The target is calcyphosin, a mammalian calcium-binding protein of the EF-hand family.

Target sequence: MDAVDTTMEKLRAQCLSRGASGIQGVARFFRRLDQDGSRSLDVRELQRGLAELGLVLDTAEMEGVCRRWDRDGSGTLDLEEFLRALRPPMSQAREAVVTAAFAKLDRSGDGVVTVDDLRGVYSGRTHPKVRSGEWTEEQVLRHFLDNFDSSEKDGQVTLAEFQDYYSGVSASMDTDEEFVAMMTSAWRL

Starting binder, a helical miniprotein of 63 residues: PDFDAMFLMELLIAAYLDGKLSKEQARRIFSRYLDKNGLGNQKEFYMKLLSRRMPELKAIKNQ

Predicted starting complex, target first:
Amino acid sequence: MDAVDTTMEKLRAQCLSRGASGIQGVARFFRRLDQDGSRSLDVRELQRGLAELGLVLDTAEMEGVCRRWDRDGSGTLDLEEFLRALRPPMSQAREAVVTAAFAKLDRSGDGVVTVDDLRGVYSGRTHPKVRSGEWTEEQVLRHFLDNFDSSEKDGQVTLAEFQDYYSGVSASMDTDEEFVAMMTSAWRL
Amino acid sequence: PDFDAMFLMELLIAAYLDGKLSKEQARRIFSRYLDKNGLGNQKEFYMKLLSRRMPELKAIKNQ
């Protein structure tokens, strides 16, 4: 295991210790920093972002992370490669069920899930809060999408955002069988 | 209450009601989640809520 791999494990552990969706929250924060859509961060942006989140890397660690994903030698890192490396690892079985769930939701096949896609696939009728009368089916769908959406305003969820969330949940579950059972029930796979 | 913890609780209850997870499995998964995600100091609150909600919702389902 090289020094950058050790650094990523340290950072991942810090993200996971921060709350219920630490990986997703960090990913959401950095994607919002990329307002111009460059899909890159420089060392200064990475350093500032980590400091705002209370995450700790020293200068050598930070430079190593940037160098690892610096595609063009510009001193900037590829944002999505960095965020992908931040995810807790998942077994092939867990990855497959996450991808299958997303594919079911993405009925249009365009790589994003919207409220319209969700209406065509997911029924909220059996959700406990709908059965109790506390929520409508539409409220279930809306709350569901809000849980993943890095861009609070467009109502679109990408596979990467979906994977950010479920990789964090997966890290708390000991067995593939339990993770797969939960996903199968949630998404009627 | 923490939204992500409540959301996971709802997913686990749904799997329990579908017969895909036992009560014990749902409790173990949720307990580990709370410990690993910085909610261990509120664990009694969340575990009590899960334990109350599962039989309540199962009784409603069986009516």

The site on calcyphosin combines hydrophobic helix residues, including Phe144, Tyr165 and Met182, with acidic Asp174 and Glu178 and the loops around Gly19 and Pro128. All structures and effects of sequence changes here are inferred from computational predictions, not measured. Each variant is made from and compared with the incumbent, the best design so far.

Q: What do F7M in binder helix 1 and K58Q in helix 3 do?

A: They are predicted to diminish binding, and no reliable pose emerges. Binder Phe7 rests against target Phe144, Asn147 and Tyr165, whereas Lys58 has no lasting contact. Losing the aromatic ring is the likelier cause, though it is not isolated.

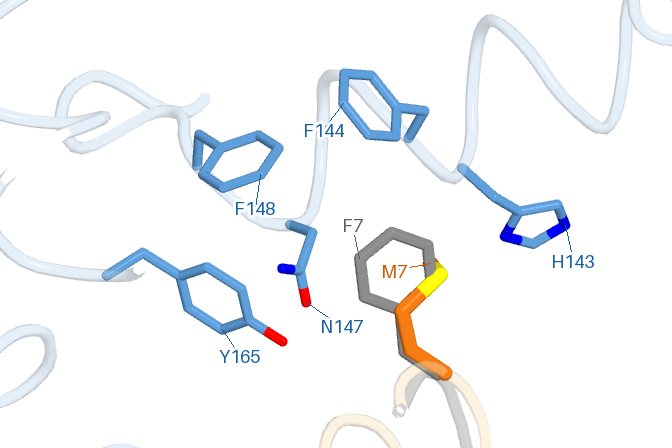
F7M overlaid on the earlier pose, with the old side chain gray, the new one orange, and target residues including Phe144 and Tyr165 blue. Here and below, any dashes link polar atoms that lie close in one sampled model; some don't hold up in repeat predictions, and the text doesn't count them.

Q: What about L17Y in helix 1 with L39M in a loop?

A: The modelled interaction gets weaker. Binder Leu17 only grazes target Pro128, and Leu39 has no steady partner. With the variant's placement uncertain, the contacts do not explain the loss.

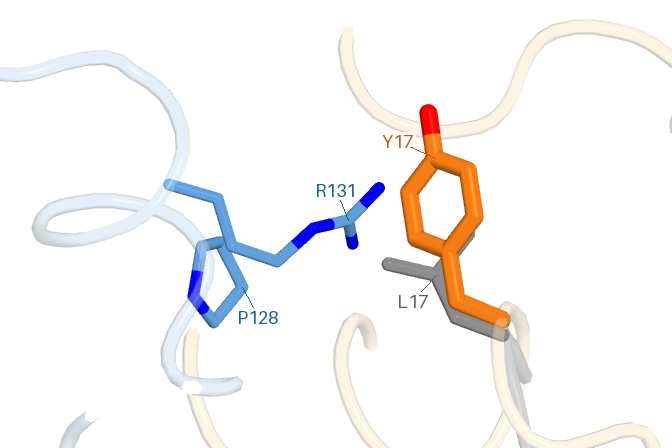
L17Y overlaid on the earlier pose, near target Pro128 and Arg131.

Q: How do I29R in helix 2 and N37I in the following loop fare?

A: Predicted binding falls sharply, leaving no dependable pose. Binder Ile29 lies against target Met173 and Glu178, while Asn37 hydrogen-bonds to target Gly19 and Ser172. Adding charge at a packing position or removing a polar side chain could each be responsible.

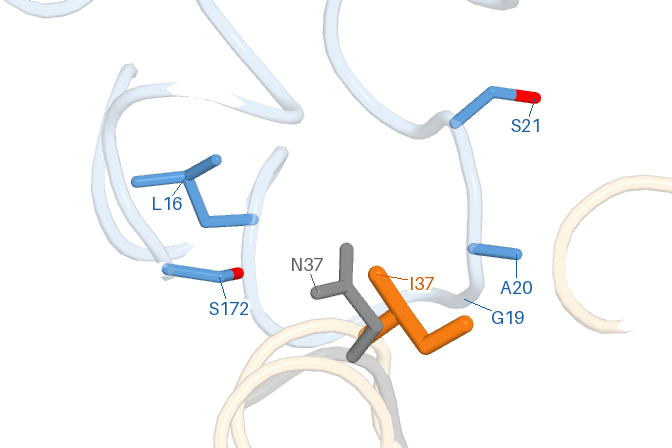
N37I overlaid on the earlier pose, near target Gly19, Ala20 and Ser172.

Q: What happens with F7D alone?

A: It is predicted to diminish binding, and the binder cannot be placed with confidence. A short, charged aspartate is presumably a poor substitute for a ring beside target Phe144 and Tyr165.

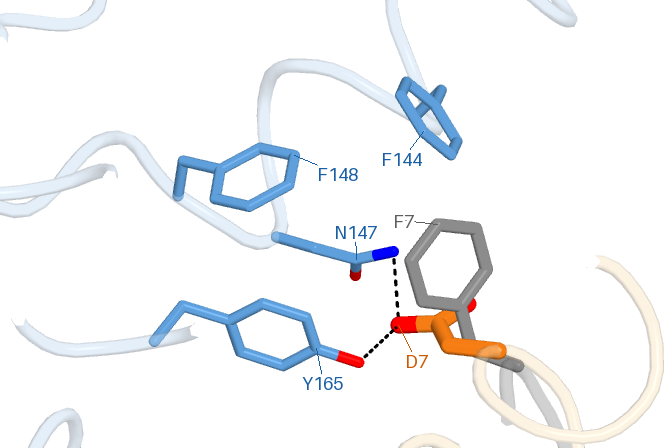
F7D with target Phe144, Asn147, Phe148 and Tyr165.

Q: What follows from A5S and E10D, both in helix 1?

A: Predicted binding is essentially unchanged, so the start remains the incumbent. Binder position 5 has no steady contact either way. The shorter Asp10 gives up a hydrogen bond to target His127 and a salt bridge to Lys129. Binder Arg28 also loses its bridge to target Glu178, while binder Arg53 gains packing against target Pro128, perhaps compensating.

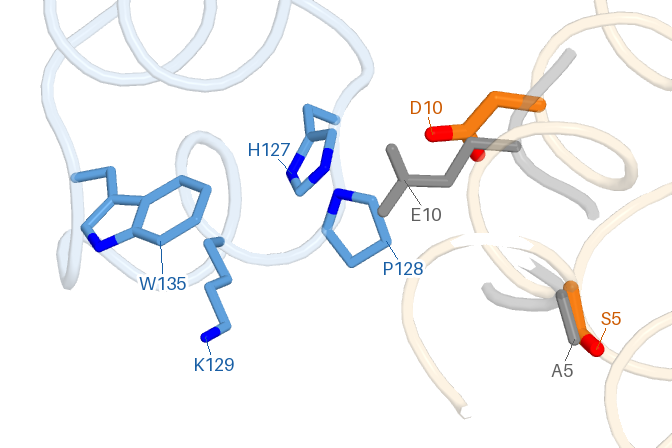
E10D and A5S, with target His127, Pro128 and Lys129.

Q: And L12K in helix 1 with L21F in the next loop?

A: The modelled interaction gets much weaker, with no trustworthy pose. Binder Leu12 brushes target Met182, and Leu21 leans on target Glu178. A charge beside methionine or a bulkier loop residue may be to blame.

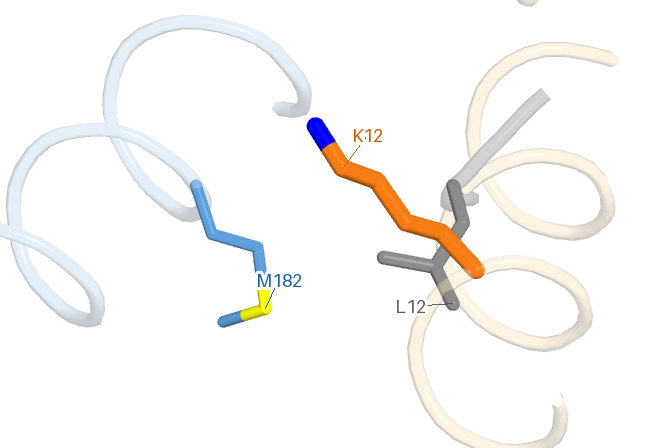
L12K beside target Met182.

Q: What is the effect of F3P in helix 1 and L57Y in helix 3?

A: The pair is predicted to boost binding and is carried forward. Binder Phe3 packed against target Asn147, whereas Pro3 only skims it and His143. Tyr57 keeps leucine's contact with target Pro128, and binder Phe7 now reaches target Phe148. Proline is often tolerated at a helix's start and may let this one settle differently, but neither edit can be credited alone.

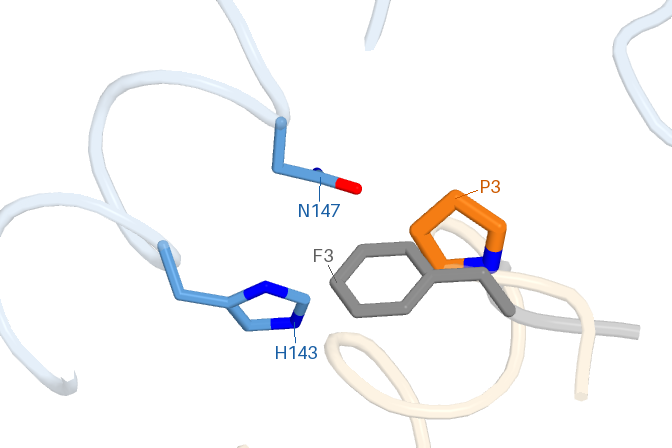
F3P near target His143 and Asn147.

Q: How does F7M fare alongside R32S in helix 2?

A: The modelled interaction weakens. Met7 retains most of the ring's partners but misses target Trp187, and Ser32 loses arginine's salt bridge to target Asp174. Binder Leu8 also leaves target Val169, although Asn37 gains a hydrogen bond to target Ser172. Either edit could account for the decline.

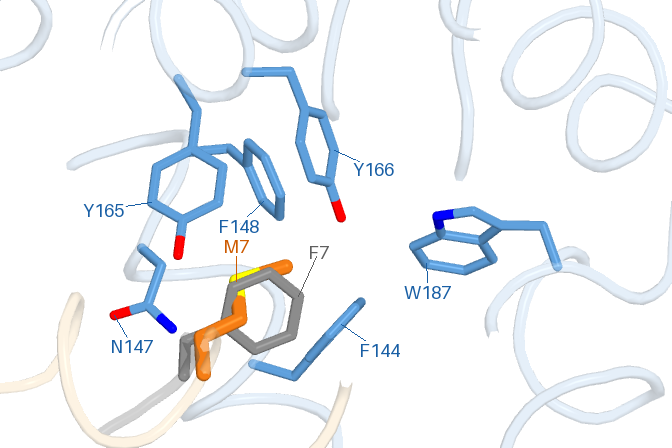
F7M among target Phe144, Phe148, Tyr165 and Trp187.

Q: What do D2N, near the binder's amino terminus, and L12F do?

A: They are predicted to diminish binding greatly, and the pose becomes uncertain. In the incumbent, Asp2 touches target Ala20 and Leu12 sits against target Met182. Both variants replacing Leu12 fare badly, suggesting that leucine fits well, though each carries another edit.

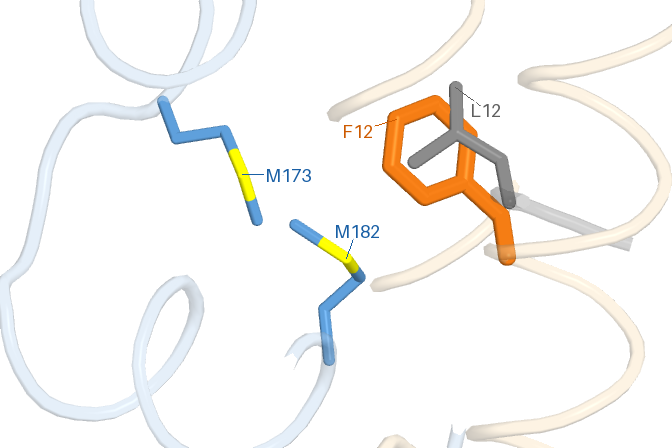
L12F near target Met173 and Met182.

Q: What about P3S with N37M?

A: Predicted binding drops. Ser3 has no persistent contact, while Met37 turns asparagine's glancing contacts into packing against target Leu16 and Gly19. Along binder helix 1, Asp4 trades target Tyr165 for Ser21, Leu8 loses target Val169, and Ala14 gains a backbone hydrogen bond to target Ser185. That rearrangement may cost more than the new packing returns.

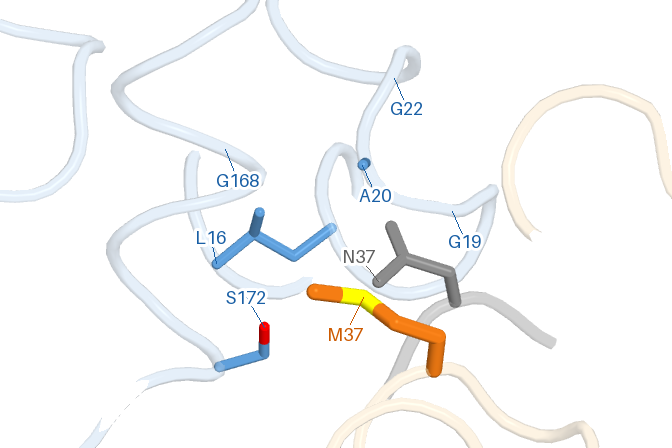
N37M with target Leu16, Gly19 and Ser172.

Q: What does K20L, in the loop after helix 1, do?

A: The modelled interaction becomes far weaker, without a reliable pose. Binder Lys20 only lightly contacts target Ala181, Thr184 and Ser185, which hardly explains so large a loss. The loop may need a charged or polar residue here.

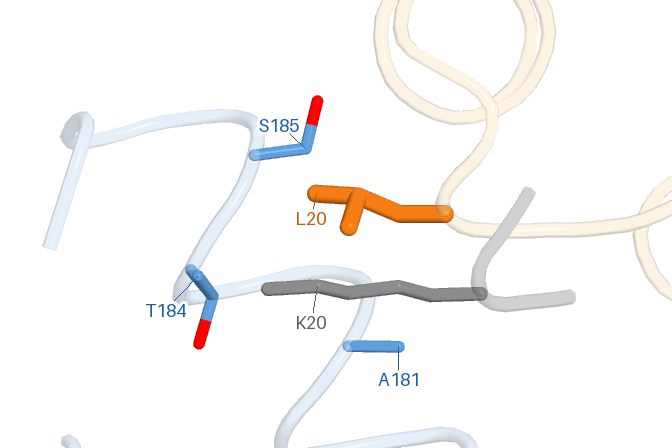
K20L near target Ala181, Thr184 and Ser185.

Q: How does R32H fare alone?

A: It is predicted to diminish binding sharply. Binder Arg32 packs against target Ser172 and forms a salt bridge with Asp174. His32 instead hydrogen-bonds to the Ser172 backbone, and binder Asn37 also bonds to that serine. Shorter and mostly neutral, histidine apparently cannot replace the charge pair.

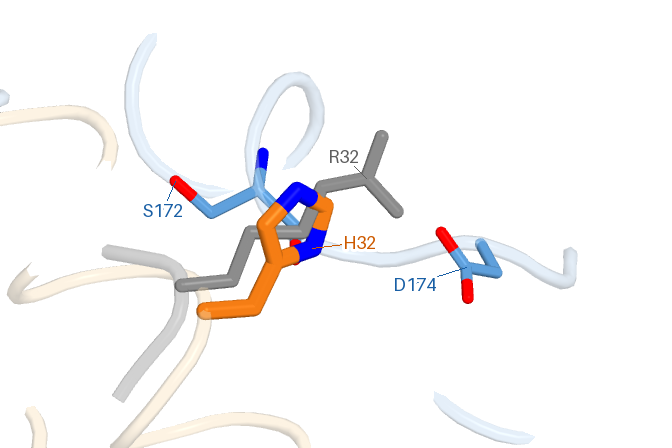
R32H beside target Ser172 and Asp174.

Q: What if R32H is paired with D4H in helix 1?

A: The modelled interaction is weaker than the incumbent's. His4 loses aspartate's backbone hydrogen bond to target Tyr165, but adds packing against Ala20 and Ser21 and a hydrogen bond to Gln24. Binder Asp18 gains a salt bridge to target Arg188, while His32 again lacks one to target Asp174. The loss is smaller than with R32H alone, so D4H may partly compensate.

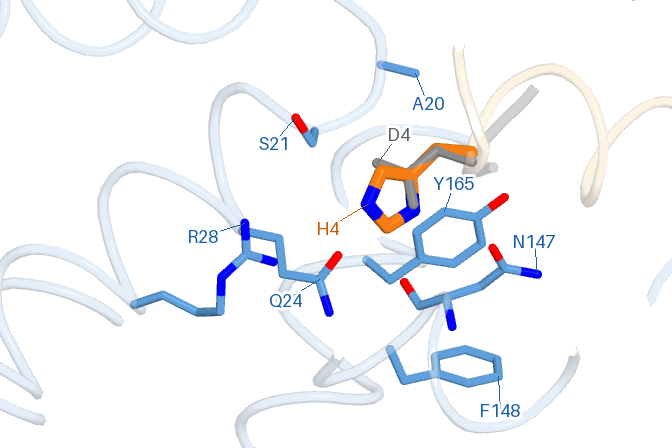
D4H with target Ala20, Ser21, Gln24 and Tyr165.

Q: What happens with D4E?

A: The modelled interaction gets stronger, and this variant becomes the incumbent. Glu4 keeps the packing and backbone hydrogen bond to target Tyr165 and adds a salt bridge to target Arg28. Glutamate's extra methylene plausibly brings the negative charge within reach.

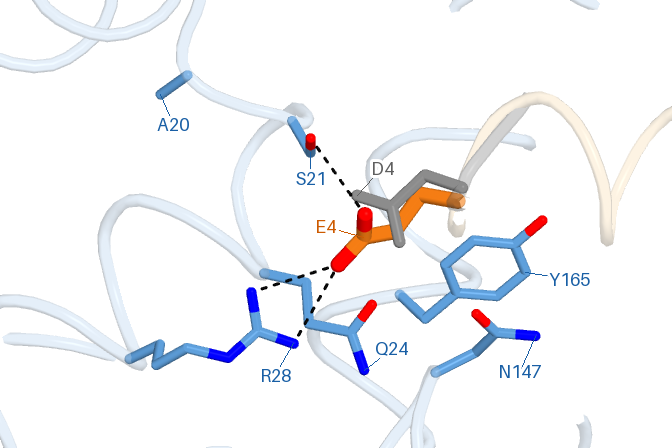
D4E with target Ser21, Arg28 and Tyr165.

Q: What does R32H do with Glu4 in place?

A: Binding is predicted to diminish. His32 still rests on target Ser172, but the salt bridge to Asp174 disappears. Every replacement tried for binder Arg32 shares that loss, pointing to a need for a long, positive side chain.

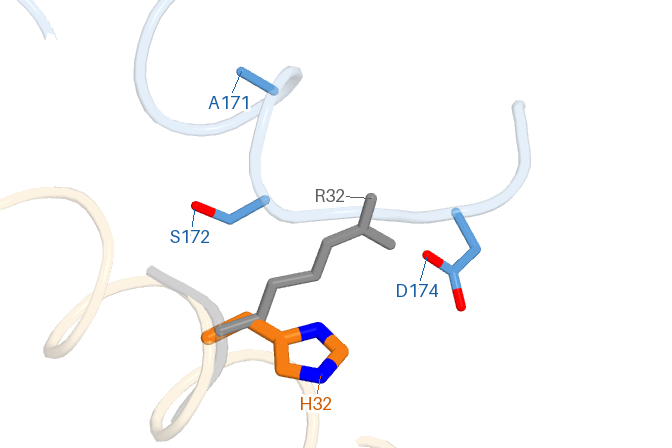
R32H near target Ala171, Ser172 and Asp174.

Q: How do L11N in helix 1 and N37D fare?

A: They are predicted to boost binding, and both are kept. Binder Leu11 packed against target Tyr166 and Met182; Asn11 hydrogen-bonds to Tyr166 while touching Met182 and Ala186. Asp37 replaces loose contacts with packing on target Gly19 and a hydrogen bond to the backbone of Ala20, which binder Tyr33 now also touches. Both edits supply plausible polar partners, but their contributions cannot be separated.

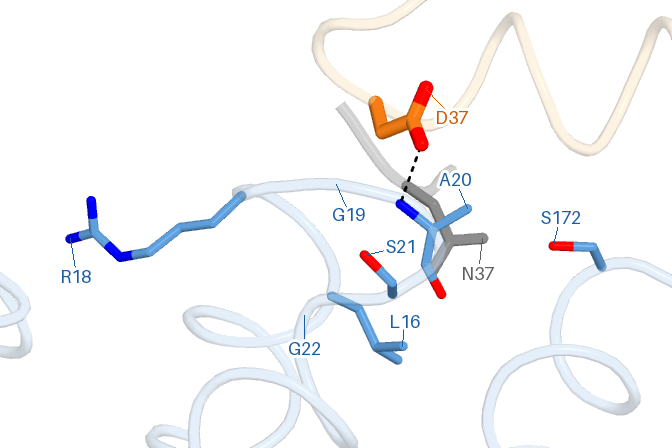
N37D with target Gly19, Ala20 and Ser172.

The best design overall carries F3P, D4E, L11N, N37D and L57Y. Its interface is confidently modelled, and its predicted binding is far stronger than the start's.

Final sequence: PDPEAMFLMENLIAAYLDGKLSKEQARRIFSRYLDKDGLGNQKEFYMKLLSRRMPEYKAIKNQ

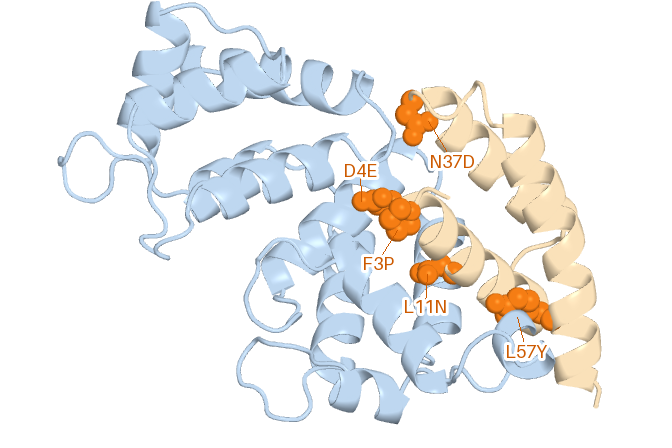
The final complex, with the target pale blue, the binder pale orange and side chains that differ from the start as orange spheres.

Q: What does calcyphosin want from a binder?

A: The predictions favor an aromatic ring at binder position 7, against target Phe144, Phe148, Tyr165 and Trp187. Single edits support two long, charged side chains: binder Glu4 facing target Arg28, and binder Arg32 facing target Asp174. They also favor lysine over leucine at binder position 20, for unclear reasons.

Evidence from paired edits is less direct. On the binder, it favors aliphatic Leu12, Leu21 and Ile29 against the target's Met173, Glu178 and Met182 surface; small hydrogen-bonding residues, Asn11 and Asp37, facing target Tyr166 and Ala20; and Pro3 together with Tyr57. The predictions argue against removing the ring at position 7, shortening and neutralizing position 32, putting charge or bulk at position 12, or making positions 20 and 37 hydrophobic.